# A minibinder for a DUF982 domain protein

A tyrosine on one of the target's helices marks the edge of this binding site, which continues across a neighbouring helix and along a strand to a tail rich in proline and alanine. The target is a DUF982 domain-containing protein from the Rhizobium/Agrobacterium group.

Target sequence: MMVVPGDWMYGLEVWLPGQAHPVDVKSTNEASALLAERWPVTFGPAFEYALATCAAVTEGQLPAEEARQALVEAAIAVGIVCTQRVQGAPAAPRL

Starting binder: RKLLATFEFEFDGYKVIISVEETSFGDLYLVVEVYDKDGNLLYIQWLSANPKEFKIEVPDKTLVVTFIKIKDNEYKLIVREEN

In silico complex, binder last:
């Protein structure tokens, strides 16, 4: 495992249903918690793959970027928008 | 994960790149990159292609984009300002 706390080079803003503000996810541990505790479904191949990938990254089996990408694919599967924002840039539109 | 198509356009000096991609699970999605007038990345957004209409924010304006799948490997974007 090549990562430190906050282990993604760039974080993600994850726009959960019914929330006025995105959840800021900067690490595999945060992604795993979001999937386990706040995700709108507890099923589906993309969801299950994202949980498994986070576990594999934590165990040193995969690079951290794989967990970041897996979270994006899980979000796409349920219509959740993810954003990478440069500091000071306009907020992405809500969808 | 697979890149299927890329679209690029400029609006009011901003550059917008929209890539059509497919997840490992066959879900079609869009990657929207918005750059300022100096070429600096403002943001990247990942969203499902299932809603065929979405909005892009640039300073002082909102663009409405309609995504159309014509057939496998053929896609179309229609871009307009939101009034």
């Amino acid at each position: 495992m090549m990562v430190v706390p906050g282990d993604w080079m760039y974080g993600l803003e994850v726009w959960l249903p019914g929330q006025a503000h995105p959840v800021d996810v900067k690490s595999t541990n945060e992604a795993s918690a979001l999937l386990a505790e706040r995700w709108p479904v507890t099923f589906g191949p993309a969801f299950e793959y994202a949980l498994a990938t986070c576990a594999a990254v934590t165990e040193g089996q995969l690079p951290a970027e794989e967990a970041r990408q897996a979270l994006v694919e899980a979000a796409i599967a349920v219509g959740i928008v993810c954003t990478q924002r440069v500091q000071g840039a306009p907020a992405a539109p809500r969808l | 994960r697979k890149l299927l198509a890329t679209f690029e356009f400029e609006f009011d000096g901003y550059k917008v790149i929209i890539s059509v991609e497919e997840t490992s699970f066959g879900d079609l999605y869009l990657v929207v990159e918005v750059y300022d007038k100096d070429g600096n990345l403002l943001y990247i957004q990942w969203l499902s292609a299932n809603p065929k209409e979405f909005k892009i924010e640039v300073p002082d304006k909102t663009l409405v984009v309609t995504f159309i799948k014509i057939k496998d490997n053929e896609y179309k974007l229609i871009v307009r300002e939101e009034n």

All structures here are computed, so every effect on binding is a prediction and not a measurement.

The 83-residue binder pairs its fourth strand with the target's strand, through backbone hydrogen bonds from binder Leu42, Ile44 and Trp46 to target Val86, Gln84 and Cys82. Mutations always refer to the binder. Each variant is built on and compared with the current lead, initially the starting design.

## p.Asp27Leu

With p.Asp27Leu applied, predicted binding is maintained. The aspartate, in the third strand, only grazes target Ile76 and Ala77, whereas leucine packs against Ala77. That small nonpolar contact seems to add little, and the lead is unchanged.

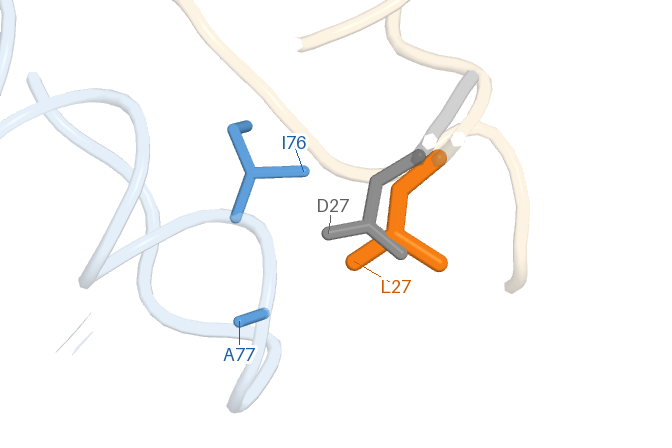
p.Asp27Leu beside target Ile76 and Ala77, with the old side chain gray, the new one orange and target residues blue. The close-ups each come from a single predicted structure, whose polar contacts are dashed; the text follows the consensus of the predictions, so the two can differ.

## p.Phe25Met and p.Leu42Phe

This variant combines p.Phe25Met and p.Leu42Phe, and predicted affinity holds steady. Methionine in the loop covers target Pro45, Ala46 and Tyr49 as phenylalanine did. Phe42 keeps the backbone bond to target Val86 and the packing on Ala89 and Pro90. These hydrophobic exchanges appear roughly equivalent, and neither is kept.

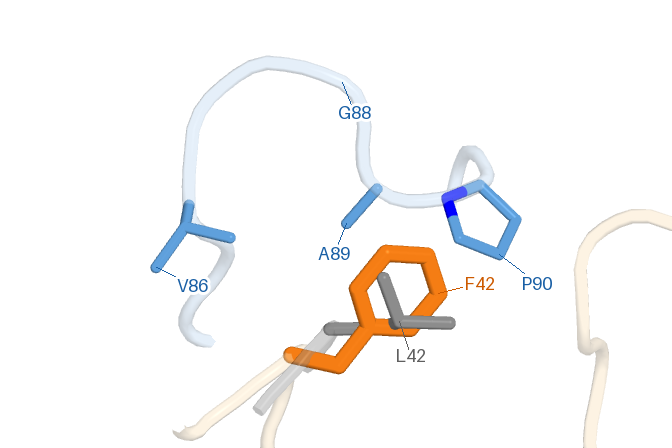
p.Leu42Phe with target Val86, Ala89 and Pro90.

## p.Thr23Ile and p.Tyr29Arg

For this binder, p.Thr23Ile with p.Tyr29Arg is predicted to hinder binding. Position 23, in the second strand, still meets target Glu73 and Ile76, and position 29, in the third, still meets Ile76. Arginine may suit that hydrophobic residue less than a ring does, but the contacts do not settle the cause. Both are dropped.

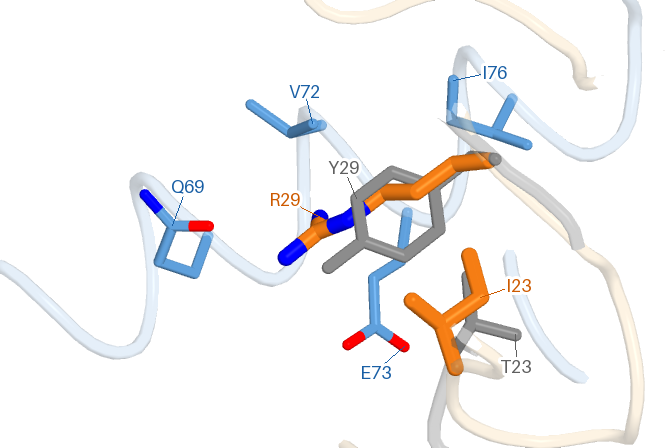
p.Thr23Ile and p.Tyr29Arg with target Gln69, Val72, Glu73 and Ile76.

## p.Phe54Tyr and p.Glu57Leu

With p.Phe54Tyr and p.Glu57Leu in the fifth strand, modelled binding is reduced. Tyrosine loses phenylalanine's faint touch on target Leu95, while position 57 moves from target Pro93 to Ala92 and Leu95. Binder Lys55 also leaves Pro93. The rearranged grip on the tail may be less favorable, and the pair is dropped.

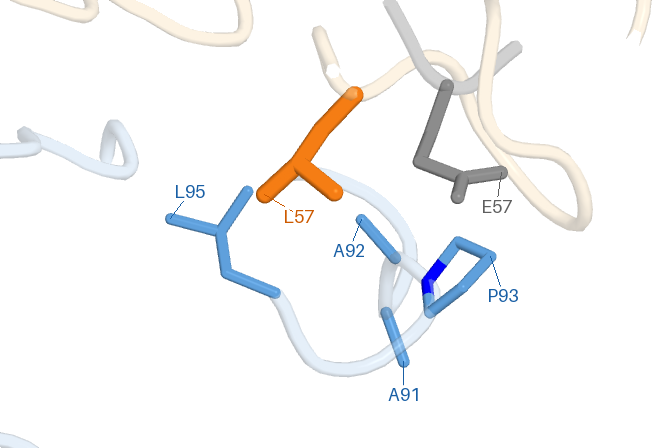
p.Glu57Leu with target Ala92, Pro93 and Leu95.

## p.Glu57Tyr and p.Pro59Ser

Next come p.Glu57Tyr and p.Pro59Ser, which leave predicted affinity about level. Tyrosine keeps target Pro93 and adds Ala92, while serine gives up the loop proline's contact with target Pro90. Gain and loss may cancel, and the lead stays.

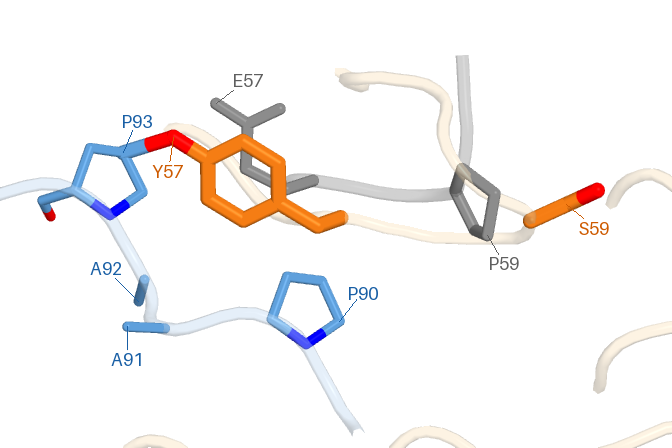
p.Glu57Tyr and p.Pro59Ser along target Pro90 to Pro93.

## p.Arg1Ile and p.Glu57Pro

Together, p.Arg1Ile and p.Glu57Pro hinder predicted binding. Isoleucine loses the N-terminal arginine's contact with target Gln69. Pro57 still touches target Pro93, but binder Leu47, Lys55 and Pro59 release the tail. Proline lacks a backbone NH and could disturb the strand, although its effect is not isolated. Neither is kept.

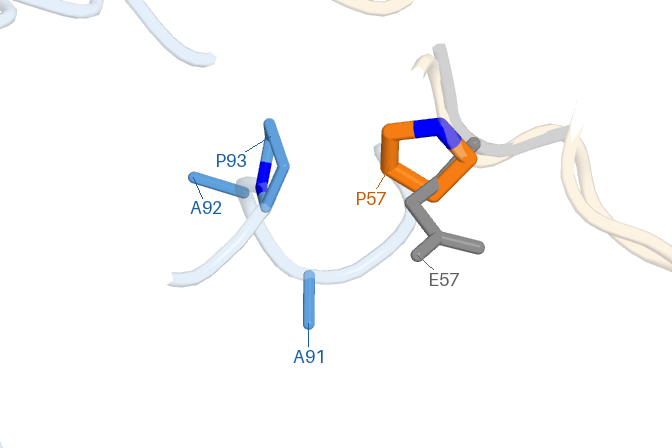
p.Glu57Pro with target Ala91, Ala92 and Pro93.

## p.Arg1Asn

With p.Arg1Asn applied, binding is expected to be maintained. Packing on target Gln69 gives way to a hydrogen bond with Glu73, while binder Ser24 loses its backbone bond to that glutamate. Arginine thus seems dispensable here, but the lead stands.

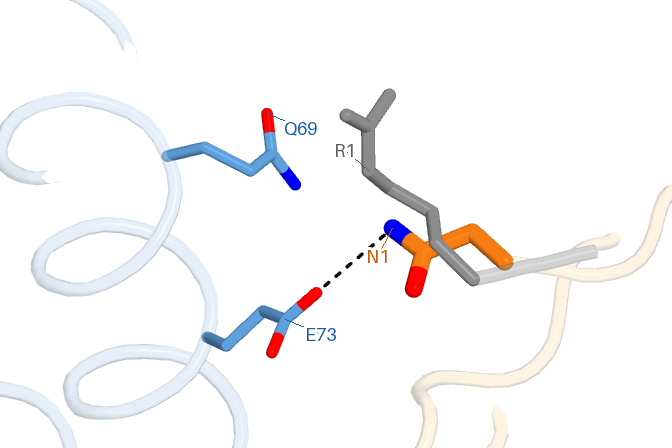
p.Arg1Asn with target Gln69 and Glu73.

## p.Thr23Asn and p.Leu41Val

This variant carries p.Thr23Asn and p.Leu41Val, and predicted affinity worsens. Asparagine keeps target Glu73 but loses Ile76, and the shorter valine hardly reaches target Val86, which the loop leucine packed against. Either loss of nonpolar contact could be responsible, and both mutations are dropped.

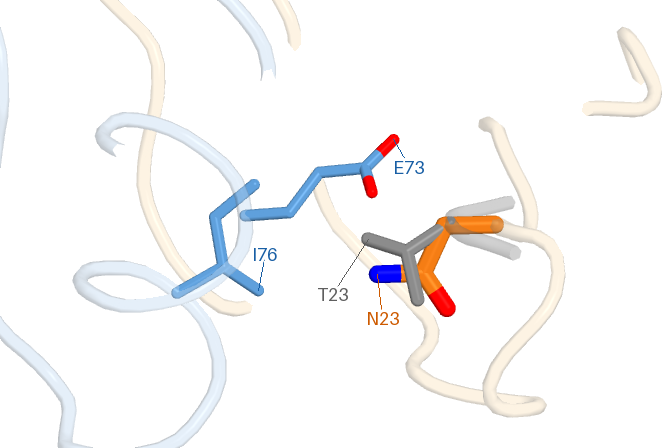
p.Thr23Asn with target Glu73 and Ile76.

## p.Trp46Thr

For this binder, p.Trp46Thr is predicted to hinder binding. Tryptophan reaches from the paired strand across target Leu12, Val72, Cys82, Thr83 and Gln84. Threonine preserves the backbone pairing with Cys82 but packs only on Val72. It probably leaves this largely hydrophobic patch underfilled, so tryptophan stays.

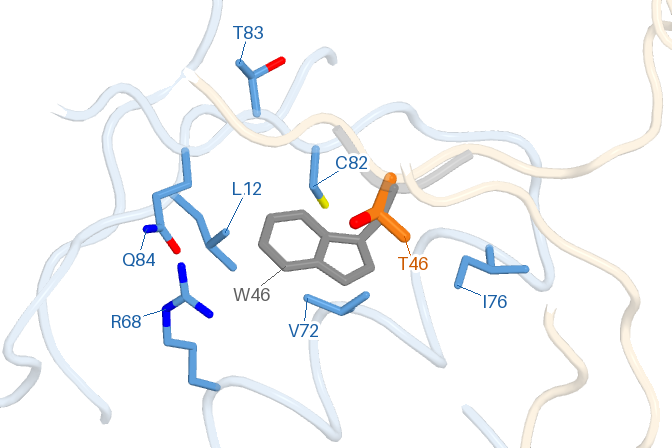
p.Trp46Thr among target Leu12, Val72, Cys82, Thr83 and Gln84.

## p.Thr23Asn and p.Leu41His

With p.Thr23Asn and p.Leu41His applied, computed binding is reduced. Histidine retains leucine's contact with target Val86, but asparagine again loses Ile76 and now only brushes Glu73. Suspicion falls on the mutation shared with the earlier pair, though it is never tested alone. The lead is unchanged.

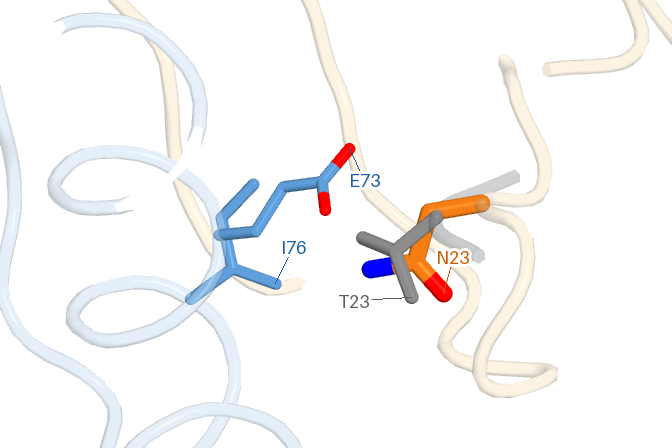
p.Thr23Asn near target Glu73 and Ile76.

## p.Thr23Val and p.Tyr43Ser

Pairing p.Thr23Val with p.Tyr43Ser makes predicted affinity far worse. Valine holds target Glu73 but not Ile76. Serine, in the fourth strand, loses tyrosine's packing on target Ala92 and merely skims Gln84. Removing a large ring beside the tail plausibly adds to the cost, but the two effects cannot be separated. Both are discarded.

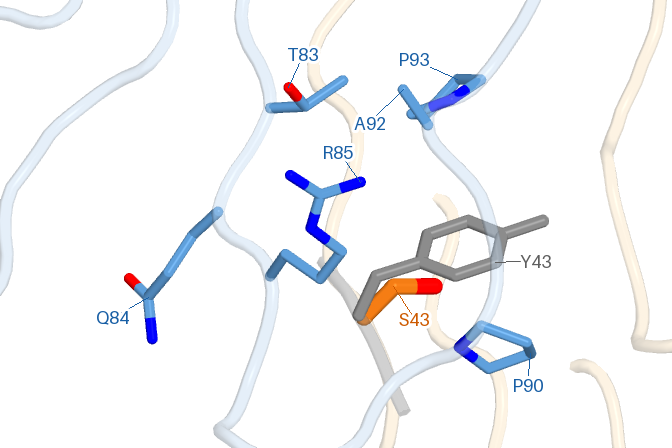
p.Tyr43Ser with target Gln84, Arg85, Ala92 and Pro93.

## p.Thr23Asp and p.Lys55Asp

In the model, p.Thr23Asp with p.Lys55Asp hinders binding. Asp23 loses target Ile76 and sits against Glu73, where like charges may repel. Asp55 loses lysine's packing on target Pro93. Binder Arg1 gains salt bridges to target Glu66 and Glu73, apparently without making up the difference, so the lead stays.

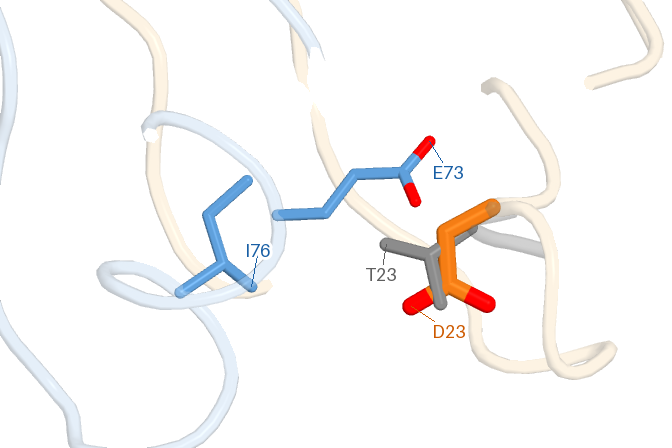
p.Thr23Asp with target Glu73 and Ile76.

## p.Leu42Glu

With p.Leu42Glu applied, predicted binding is maintained. The backbone bond to target Val86 survives, and a hydrogen bond to Gln87 replaces packing on Ala89 and Pro90. The polar contact may compensate for the nonpolar ones, but leucine remains in the lead.

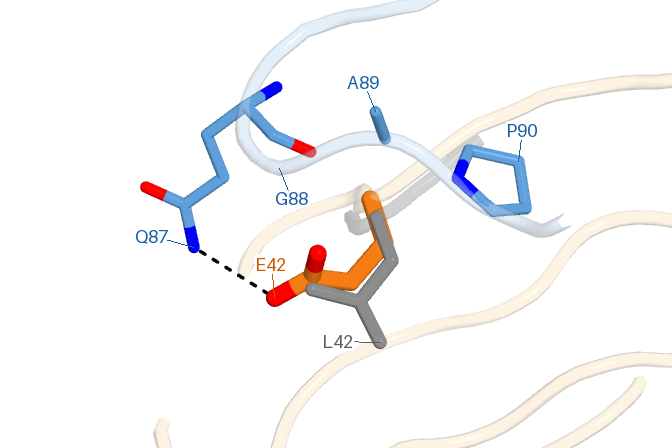
p.Leu42Glu along target Gln87 to Pro90.

## p.Gln45Met

The next mutation is p.Gln45Met, and predicted affinity improves. Glutamine, in the paired strand, packs on target Val81 and hydrogen-bonds to Thr83, whereas methionine packs on both. A flexible nonpolar chain probably suits the valine and the threonine methyl better, and costs less to remove from water. Although some tail contacts lapse, this variant becomes the current lead.

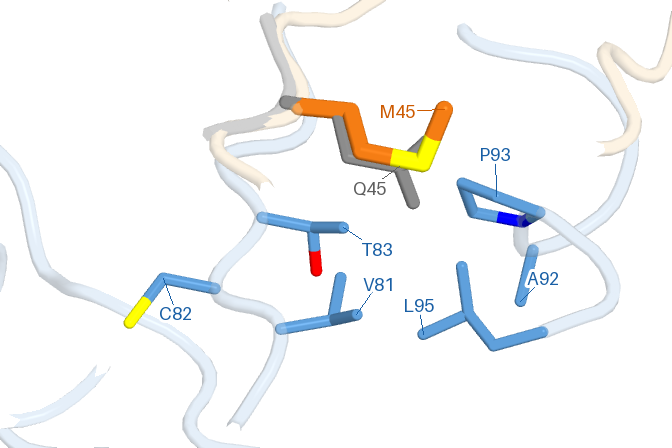
p.Gln45Met with target Val81, Cys82 and Thr83.

## p.Ser24Arg and p.Phe25His

On the Met45 lead, p.Ser24Arg with p.Phe25His is predicted to help binding. Serine hydrogen-bonds to target Glu73. Arginine instead forms a salt bridge with it, hydrogen-bonds to Tyr49 and packs along both. Histidine keeps target Ala46 and Tyr49 but loses Pro45. Arginine's charge and reach offer a likely explanation, though neither mutation is tested alone. Both carry forward into the current lead.

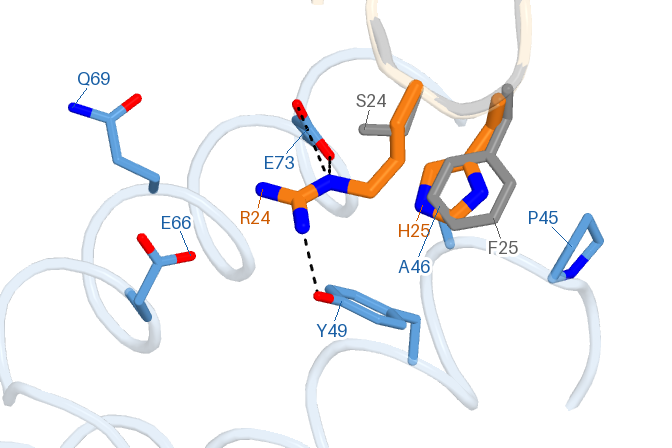
p.Ser24Arg and p.Phe25His with target Pro45, Ala46, Tyr49 and Glu73.

## p.Leu42Ile

With p.Leu42Ile applied, modelled binding is reduced. The backbone bond to target Val86 remains, but packing on Ala89 and Pro90 disappears. Earlier, phenylalanine kept that packing and glutamate replaced it with a hydrogen bond. Isoleucine, branched close to the backbone, does neither, which may explain the drop. Leucine stays.

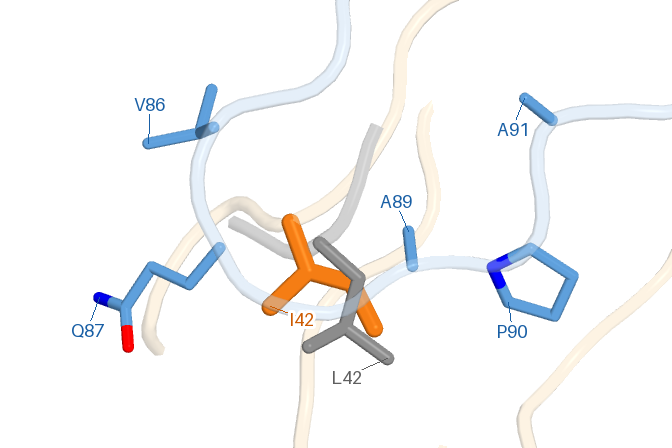
p.Leu42Ile with target Val86, Ala89 and Pro90.

## p.Leu47Glu

This variant introduces p.Leu47Glu, and predicted affinity worsens. In the current lead, this fourth-strand leucine packs on target Val81, which glutamate scarcely touches. Binder Glu57 also loses a salt bridge to target Arg94. A carboxylate seems a poor partner for the valine, and the mutation is dropped.

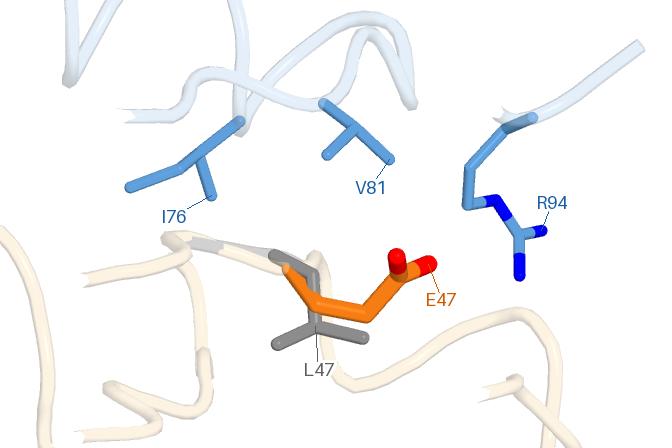
p.Leu47Glu with target Ile76, Val81 and Arg94.

## The final design

The best design carries p.Ser24Arg, p.Phe25His and p.Gln45Met. It is predicted to bind far better than the start, with a confidently modelled interface.

Final binder: RKLLATFEFEFDGYKVIISVEETRHGDLYLVVEVYDKDGNLLYIMWLSANPKEFKIEVPDKTLVVTFIKIKDNEYKLIVREEN

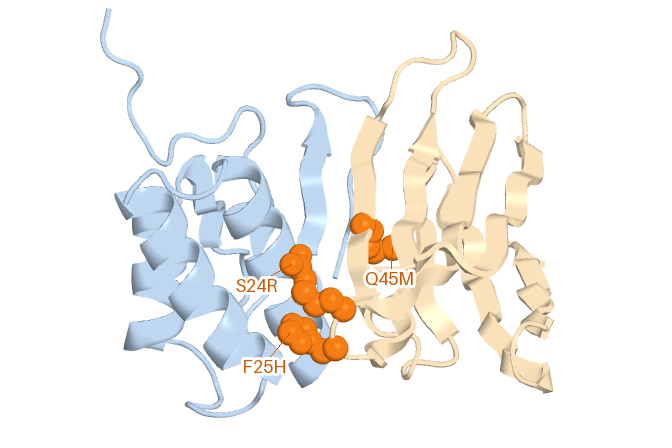
The final complex, with the target pale blue, the binder pale orange and side chains that differ from the start as orange spheres.

## What this target wants

The predictions favor a binder strand paired with target Cys82, Gln84 and Val86 and lined with substantial nonpolar side chains. Single mutations support tryptophan at binder position 46 against target Leu12 and Val72, methionine at 45 over Val81 and Thr83, and leucine at 47 beside Val81. Position 42 appears to need a side chain that engages the target, by either packing or hydrogen bonding.

Evidence elsewhere comes mostly from paired mutations. It favors binder Arg24 with His25 against target Glu73 and Tyr49, retaining Thr23 and Tyr29 over target Ile76, and keeping the ring of Tyr43 against the tail. Binder positions 1 and 27 look more tolerant.

The predictions argue against a small residue at binder position 46, glutamate at 47 and isoleucine at 42. Less directly, they discourage replacing Thr23, shrinking Tyr43 or putting proline at 57.